Target, the UPF0179 protein Maeo_1037 from Methanococcus aeolicus: MDKRITLIGSKIAKTGNEFIYCGVLEECSECRFKKICHDGLIVGKRYRIVSVRSAKHPCIAYGDGVKVIEVEPSNNFTILIESKKALEGLTLSHSDIQCNNILCKYYNLCHSEGMPEKYKIMELHEKIKCPKGNSLIKATVSTIN

Starting antibody Fv, with chains VH and VL: VH: QVQLQESGPGLVKPSETLSLTCTVSGFSLSSPVIHWVRQAPGKGLEWLGVINTRGQAFYNTPFTSRLTISVDTSKNQFSLKLSSVTAADTAVYYCARDEEMALDHWGQGTLVTVSS VL: EIVLTQSPDFQSVTPKEKVTITCRASQSISNKLHWYQQKPDQSPKLLIKHASTLESGIPSRFSGSGSGTDFTLTINSLEAEDAATYYCQQGDGLPLTFGQGTKLEIK

Co-folded model of the target and the binder:
Amino acid sequence: MDKRITLIGSKIAKTGNEFIYCGVLEECSECRFKKICHDGLIVGKRYRIVSVRSAKHPCIAYGDGVKVIEVEPSNNFTILIESKKALEGLTLSHSDIQCNNILCKYYNLCHSEGMPEKYKIMELHEKIKCPKGNSLIKATVSTIN
Amino acid sequence: QVQLQESGPGLVKPSETLSLTCTVSGFSLSSPVIHWVRQAPGKGLEWLGVINTRGQAFYNTPFTSRLTISVDTSKNQFSLKLSSVTAADTAVYYCARDEEMALDHWGQGTLVTVSS
Amino acid sequence: EIVLTQSPDFQSVTPKEKVTITCRASQSISNKLHWYQQKPDQSPKLLIKHASTLESGIPSRFSGSGSGTDFTLTINSLEAEDAATYYCQQGDGLPLTFGQGTKLEIK
């Protein structure tokens, strides 16, 4: 059982939500809940909220307070992949889509930071209309490492 | 350990349908992706198509009208049917497992001869 | 369709010498190039994945290099058991394609 207890801002504390743990904030350095909030979480790792407790607690970093949550590691990402690679169950090694359009609404799906080197296609979603004419499909992928 | 084994008839008459089965086994078989490749005697490798365990398939362009690849997940079996065969379809037929668009495990192959 | 052209088609080589086989792709495939060895009456065997990653159990005398369109398989000290046909294969997209093969024989 890899579930962890932590606290997160009450506005985002919903079962099924995911977040990337970014580490201890400067505001948290003197917080008496620092250990509960941060112990056992790995910086840069993605987590999924599996349960939320209703009680709110005050927090300097979150103005609306925090709620106690249970989380588990999540290996899933949403990215864009080329149609020539789009078959569910395929495992792929990462390669960048060649595009410099930082104003594109899909930019972050084409240039996912922290994308794993090796992944498996779990589910294909809709094709997207790429402004550059690339044939791209939105996909849920899972890390293999 | 992953194992693949092709089976089917060794001889098929022209104009008939070639039917092959690939049986896959191993400890890490959750949702394998299986490719079919053939090799005419003395010739190179020719990719035919690929299928996942949900029955979604992609066929090489010359074969789209004659080739059907299917799966029976209850038996861990993948099937290939090639209709309207000619002597040009005489080949060793392989199934192989996908790993990052490389083929890391191959069956032993089965020779199919198309002859009157 | 991505065409792969191997060179040479055939090579006769003295044991313990260095062998180089090339594969050229008709368009850039980044590092998505794989090498196979096929001995007579056997299935192909994956040697090298993604241009340069040696598969488990493959002797260290085999190596691969290249990116984009030009790729090389090298056998640094040829052994008699390396007599086989070698194929490159692109994994950049479906349909998968193979080179025409390079047959190595031992003198």
């Amino acid at each position: 059982m890899d579930k962890r207890i932590t606290l997160i801002g009450s506005k985002i504390a919903k079962t099924g939500n995911e977040f990337i743990y970014c580490g201890v904030l400067e505001e948290c350095s003197e917080c008496r809940f620092k250990k509960i909030c941060h112990d056992g979480l790995i910086v840069g790792k993605r987590y999924r909220i599996v349960s939320v407790r209703s009680a709110k607690h005050p927090c300097i970093a979150y103005g609306d307070g925090v709620k106690v949550i249970e989380v588990e590691p999540s290996n899933n990402f949403t990215i864009l992949i080329e149609s020539k690679k789009a078959l569910e169950g395929l495992t792929l090694s990462h390669s960048d889509i060649q595009c410099n359009n930082i104003l594109c609404k899909y930019y972050n799906l084409c240039h996912s930071e922290g994308m794993p080197e090796k992944y498996k296609i779990m589910e294909l979603h809709e094709k997207i209309k790429c402004p550059k004419g690339n044939s791209l499909i939105k996909a849920t992928v899972s890390t293999i490492n | 350990q992953v194992q693949l084994q092709e089976s089917g008839p060794g001889l098929v008459k022209p104009s008939e349908t070639l039917s092959l089965t690939c049986t896959v086994s191993g400890f890490s078989l959750s949702s394998p992706v299986i490719h079919w490749v053939r090799q005419a005697p003395g010739k190179g490798l020719e990719w035919l198509g690929v299928i996942n365990t949900r029955g979604q398939a992609f066929y090489n362009t010359p074969f789209t009208s004659r080739l059907t690849i299917s799966v029976d997940t209850s038996k861990n079996q993948f099937s290939l049917k090639l209709s309207s065969v000619t002597a040009a379809d005489t080949a060793v037929y392989y199934c192989a497992r996908d790993e990052e668009m490389a083929l890391d495990h191959w069956g032993q192959g089965t020779l199919v001869t198309v002859s009157s | 369709e991505i065409v792969l052209t191997q060179s040479p088609d055939f090579q006769s080589v003295t044991p313990k010498e260095k062998v180089t086989i090339t594969c050229r792709a008709s368009q850039s495939i980044s590092n998505k190039l794989h090498w196979y060895q096929q001995k007579p009456d056997q299935s192909p065997k994956l040697l090298i994945k993604h241009a340069s990653t040696l598969e488990s159990g493959i002797p260290s005398r085999f190596s691969g290099s290249g990116s984009g369109t030009d790729f090389t398989l090298t056998i640094n000290s040829l052994e008699a058991e390396d007599a086989a046909t070698y194929y490159c294969q692109q994994g950049d997209g479906l349909p998968l394609t193979f080179g025409q093969g390079t047959k190595l024989e031992i003198k």

The site centres on a target strand, G89 to S93, and the helix and loop before it, which carry K84, K85, L87 and E88. Target K118 lies on another strand. Numbering is sequential along each chain, and binder residues are marked VH or VL. All structures and effects on binding are computed, not measured. Each round compares a substitution with the reference, the best design so far.

## Round 1: VH S30→Y

VH S30, in CDR-H1, has no lasting contact with the target. What does a large tyrosine do here?

Result: The variant comes out behind in the prediction and is dropped. Its placement on the target is uncertain, so the contacts offer no explanation.

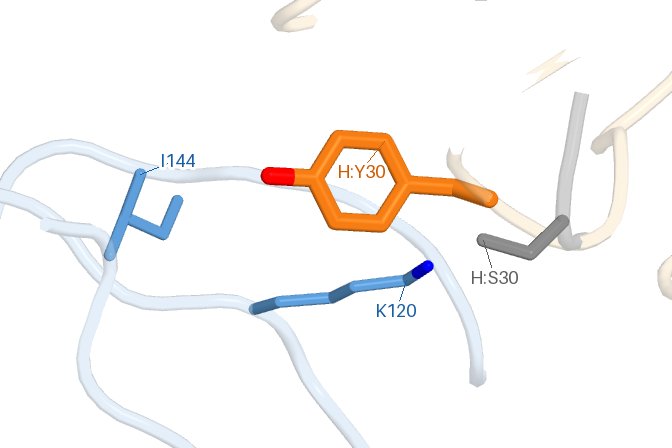
VH S30→Y with target K120 and I144, showing the old side chain in gray, the new one in orange and target residues in blue. The close-ups each come from a single predicted structure, whose polar contacts are dashed; the discussion ignores those that don't recur across predictions.

## Round 2: VH R54→Y

VH R54, in CDR-H2, forms a salt bridge with target E88. How does an uncharged aromatic ring compare?

Result: Tyrosine is predicted to weaken binding, so arginine stays. No reliable arrangement emerges, but losing the positive charge opposite target E88 is a likely cause.

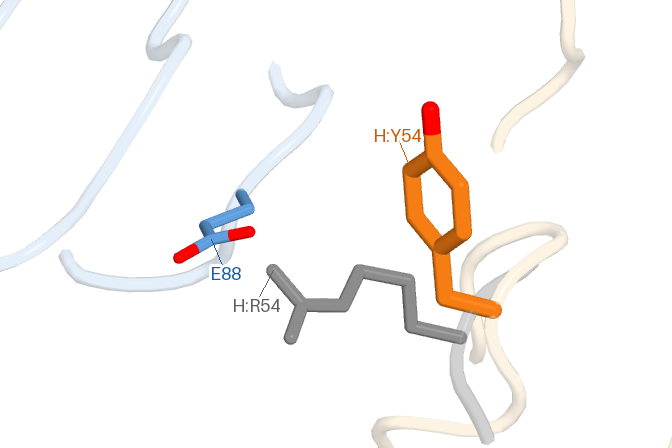
VH R54→Y with target E88.

## Round 3: VH V50→F

VH V50, in CDR-H2, rests against target L87. What happens when this hydrophobic side chain grows to phenylalanine?

Result: The variant is a poorer predicted binder and is set aside. Its contacts are uncertain, though the space beside target L87 may be too tight for a ring.

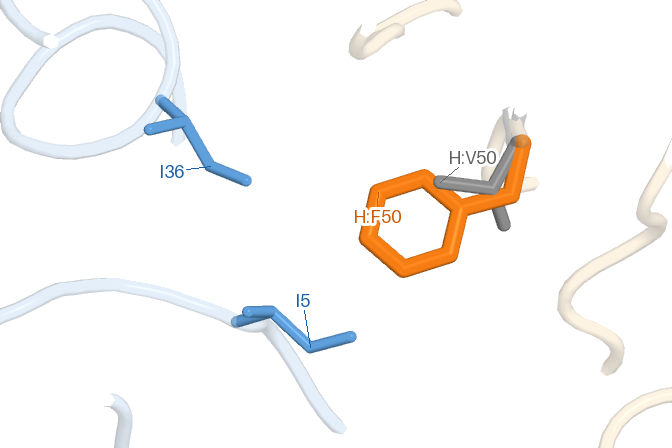
VH V50→F with target I5 and I36, the reference overlaid on the variant's pose.

## Round 4: VH Q56→S

VH Q56, in CDR-H2, only grazes target L87 and E88. Does shortening it to serine matter?

Result: Serine scores below the reference and is not kept. The complex cannot be modelled with confidence, and glutamine's faint contacts do not readily account for the loss.

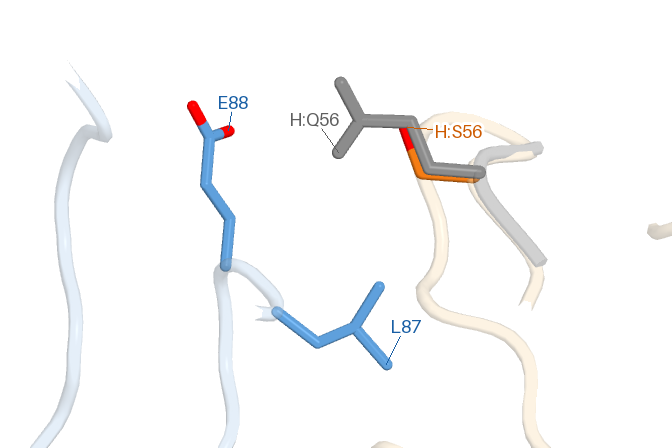
VH Q56→S with target L87 and E88.

## Round 5: VH R54→K

VH R54 pairs with target E88 through a broad guanidinium group. What changes with the compact amino group of lysine?

Result: The substitution is predicted to strengthen binding and joins the reference. VH K54 keeps the salt bridge with target E88. Together with the tyrosine result, this suggests that positive charge matters here, although the contacts do not show why lysine is preferred to arginine.

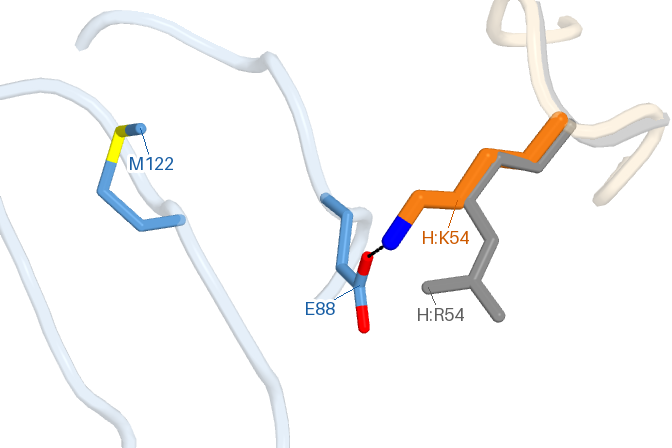
VH R54→K with target E88 and M122.

## Round 6: VH E99→N

VH E99, in CDR-H3, makes a salt bridge with target K118. What follows from a shorter, neutral asparagine?

Result: The two designs come out about level in the prediction, and glutamate stays. VH N99 loses the bridge and just brushes target T91. Meanwhile VL K32 gains packing against target S93 and a hydrogen bond to target S95, while VL K49 comes near the like charge of target K118. These changes may offset one another.

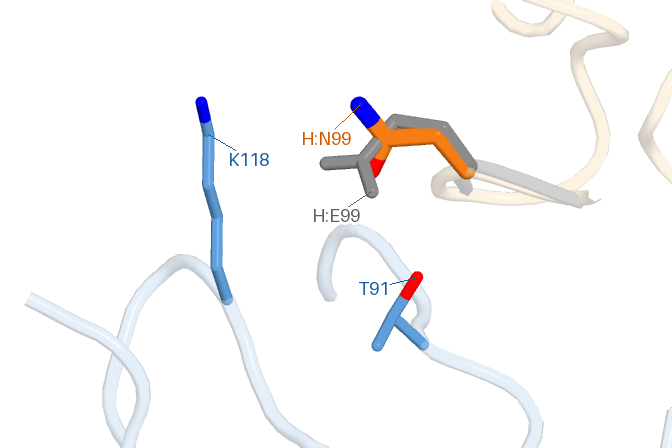
VH E99→N with target T91 and K118.

## Round 7: VH V50→F

With VH K54 in place, VH V50 still sits against target L87. How does phenylalanine fare in this background?

Result: It is predicted to destabilize the complex greatly, and valine remains. As in round 3, the binder finds no dependable placement, which is consistent with crowding near target L87.

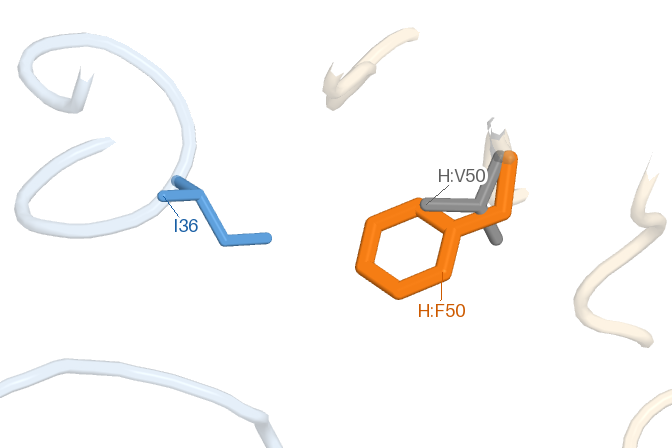
VH V50→F with target I36, the reference overlaid on the variant's pose.

## Round 8: VH F58→R

VH F58, in CDR-H2, does not consistently touch the target. What is the effect of a long, positively charged arginine?

Result: The variant comes out ahead in the prediction and becomes the reference. VH R58 forms hydrogen bonds with the backbone of target S83 and A86, where the helix gives way to a loop. Helix ends often expose carbonyl oxygens, and arginine probably helps by donating hydrogen bonds that phenylalanine cannot.

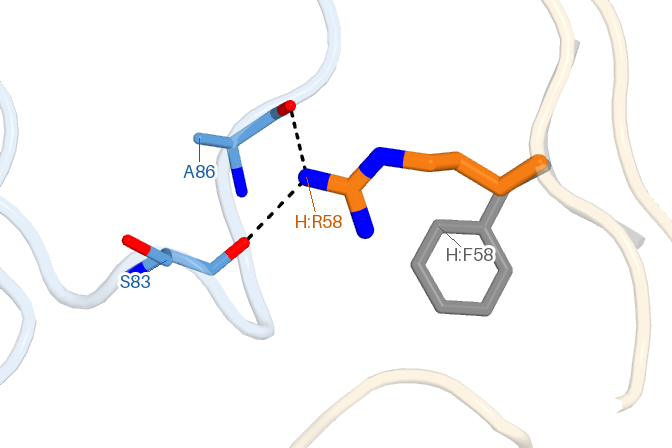
VH F58→R with target S83 and A86.

## Round 9: VH E99→N

The reference now carries VH K54 and VH R58, and VH E99 still pairs with target K118. What does asparagine do in this setting?

Result: Predicted binding is about the same, so the reference stands. VH N99 trades the salt bridge for a glancing contact with target T91. The backbone-to-backbone hydrogen bond between VH E100 and target T91 disappears, as does the bond from VL H50 to target S93. Both asparagine rounds suggest that this bridge is dispensable.

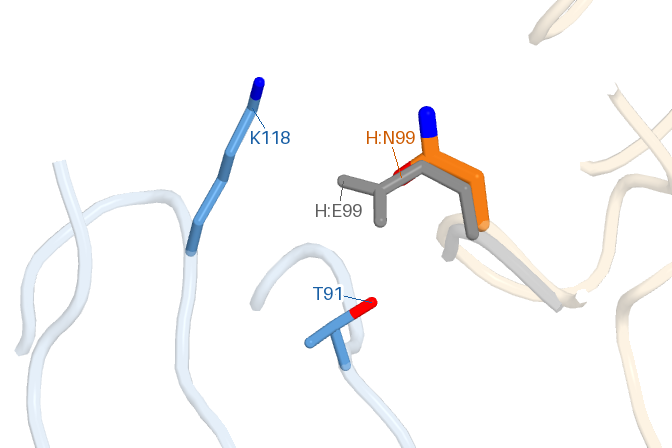
VH E99→N with target T91 and K118.

## Round 10: VH E100→F

VH E100, in CDR-H3, lies against target T91 and K118, with backbone hydrogen bonds to the first and a salt bridge to the second. What if phenylalanine takes its place?

Result: The variant is a better predicted binder and is carried forward. VH F100 nestles against target T91, L92, K118 and I144. It retains backbone hydrogen bonding to target T91, though not the backbone-to-backbone bond. The salt bridge at this position is gone, and VH E99 loses its own to target K118. Broader nonpolar packing appears to outweigh these charge pairs.

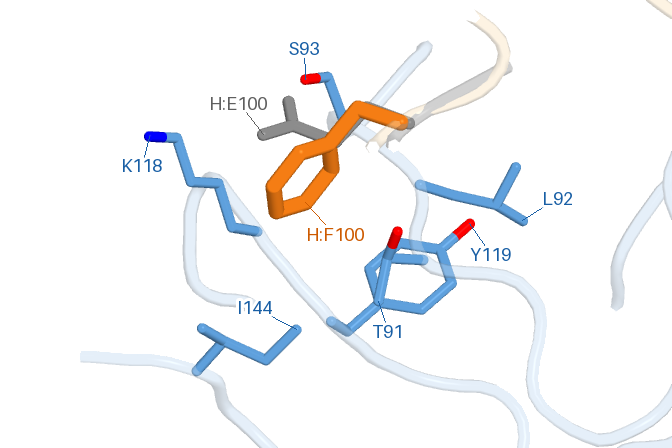
VH E100→F with target T91, L92, S93, K118, Y119 and I144.

## Round 11: VH M101→Y

VH M101, in CDR-H3, lies across target L90 and L92. How do these leucines respond to tyrosine?

Result: The variant falls far behind in the prediction, and methionine stays. There is no trustworthy structure to inspect, but a rigid ring with a polar tip may fit poorly where flexible methionine can adapt.

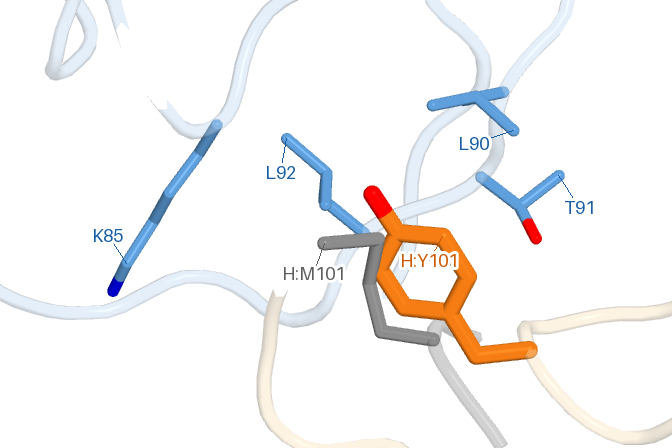
VH M101→Y with target K85, L90, T91 and L92.

## Round 12: VL H50→N

VL H50, in CDR-L2, now makes only faint contact with target S93. Does a smaller polar residue change anything?

Result: Asparagine scores about level with the reference and is not adopted. VL N50 likewise skims target S93, while VL K32 loses its hydrogen bond to target S95. This CDR-L2 position seems to contribute little with either side chain.

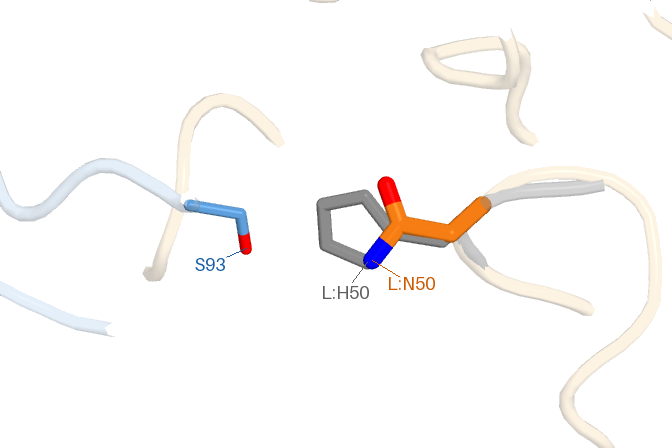
VL H50→N with target S93.

## Round 13: VH N52→H

VH N52, in CDR-H2, forms a hydrogen bond with the backbone of target E88. What happens when histidine's ring replaces the amide?

Result: Histidine is predicted to weaken binding sharply, so asparagine is retained. VH H52 presses against target E88 and G89 without the hydrogen bond. VH V33 also loses contact with target G89, and VH K54 loses its salt bridge to target E88. The bulkier ring probably disturbs the fit around this whole loop.

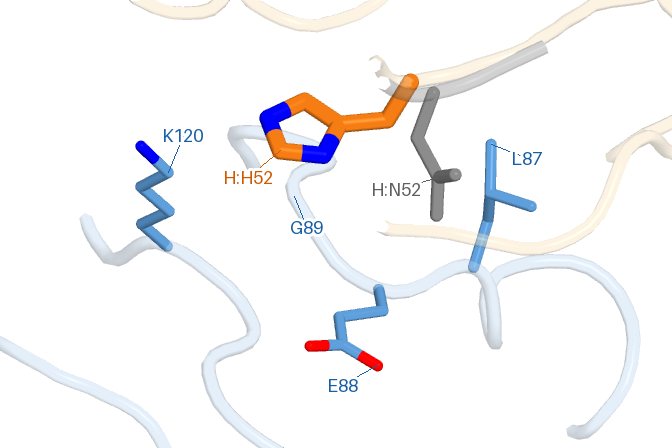
VH N52→H with target L87, E88, G89 and K120.

## Round 14: VH V33→I

VH V33, in CDR-H1, contacts target G89 and L90. What does the extra carbon of isoleucine do?

Result: The prediction is essentially a tie, and valine stays. VH I33 touches the same target residues, while VL K32 exchanges its hydrogen bond to target S95 for one to the backbone of target S93. There seems to be room for the carbon but little reward for it.

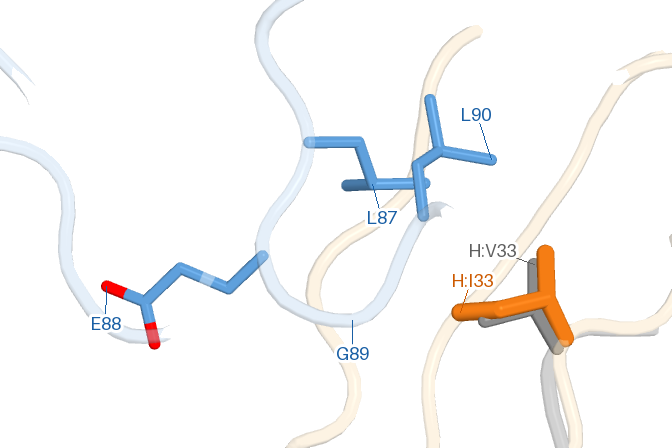
VH V33→I with target L87, E88, G89 and L90.

## Round 15: VL K32→Y

VL K32, in CDR-L1, leans on target S93 and forms a hydrogen bond with target S95. How does tyrosine compare?

Result: It is predicted to destabilize the complex and is dropped. VL Y32 replaces those contacts with a hydrogen bond to the backbone of target H94, and VL D92 ends up near target E82. The lost contacts and repulsion between these acidic residues may both contribute.

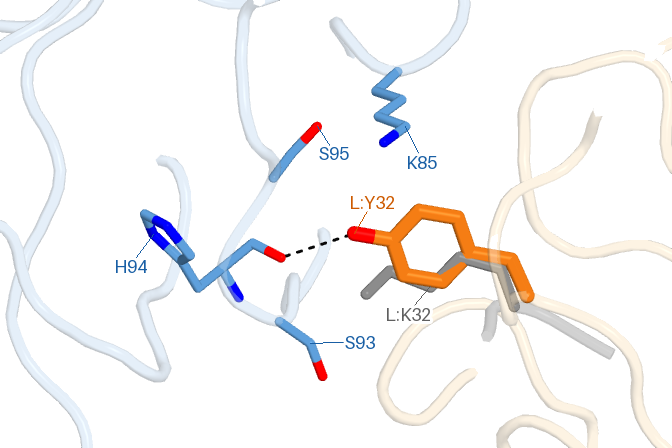
VL K32→Y with target K85, S93, H94 and S95.

## Round 16: VH M101→V

VH M101 reaches both target L90 and L92. What comes of a shorter, branched hydrophobic side chain?

Result: Valine comes out roughly even in the prediction, leaving the reference unchanged. VH V101 keeps the contact with target L90 but no longer reaches target L92, which suggests that covering the first leucine matters more.

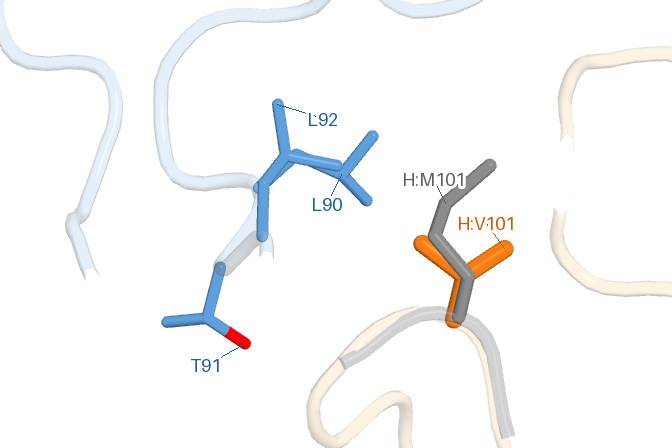
VH M101→V with target L90, T91 and L92.

## Round 17: VH M101→S

VH M101 offers a nonpolar surface to target L90 and L92. What happens with a small, polar serine?

Result: The variant is a far poorer predicted binder and is discarded. Its position on the target is unresolved. With valine tolerated and tyrosine also disfavored, this spot probably needs a nonpolar side chain of moderate size.

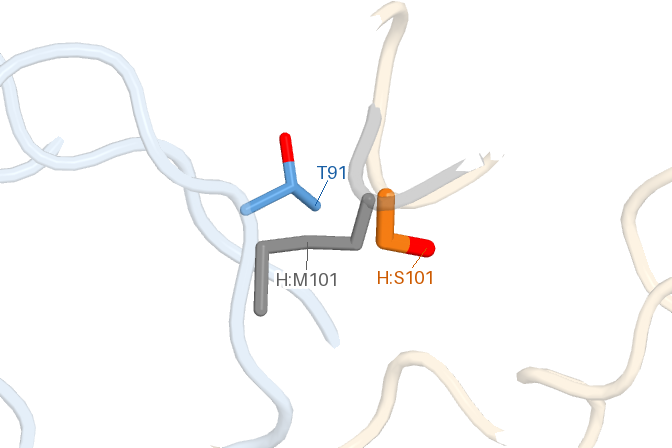
VH M101→S with target T91, the reference overlaid on the variant's pose.

## The final design

The best design overall combines VH R54→K, VH F58→R and VH E100→F. It comes out far ahead of the start in the prediction, and its interface is modelled with moderate confidence.

Final sequence: VH: QVQLQESGPGLVKPSETLSLTCTVSGFSLSSPVIHWVRQAPGKGLEWLGVINTKGQARYNTPFTSRLTISVDTSKNQFSLKLSSVTAADTAVYYCARDEFMALDHWGQGTLVTVSS VL: EIVLTQSPDFQSVTPKEKVTITCRASQSISNKLHWYQQKPDQSPKLLIKHASTLESGIPSRFSGSGSGTDFTLTINSLEAEDAATYYCQQGDGLPLTFGQGTKLEIK

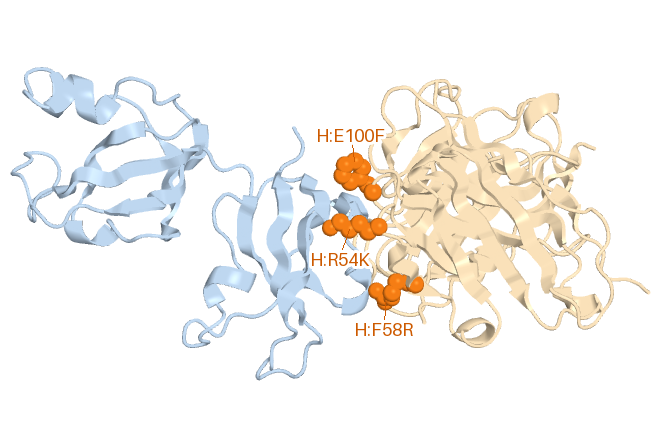
The final complex, with the target in pale blue, the binder in pale orange and the side chains that differ from the start as orange spheres.

## What this target wants

The predictions favor nonpolar cover along the target strand. VH V33 and VH M101 meet target L90, as does VH D98, while aromatic VH F100 spans target T91, L92, K118 and I144. Isoleucine is tolerated at VH 33 and valine at VH 101, and salt bridges to target K118 appear optional.

Around the target's helix and loop, they favor compact VH V50 against target L87, the amide of VH N52 and the charge of VH K54 at target E88, and VH R58 bonding to the backbone of target A86. Farther along, lysine is preferred to tyrosine at VL 32, beside target S93 and S95. VL D92 pairs with target K84 and K85, and VL L94 bonds backbone to backbone with target K84, though neither VL position is tested.

The predictions argue against rings at VH 50, 52 and 101, tyrosine at VH 30 and 54, and serine at VH 56 and 101. They favor adding an aromatic ring where it can reach more nonpolar surface, while preserving the side chains that already fit closely.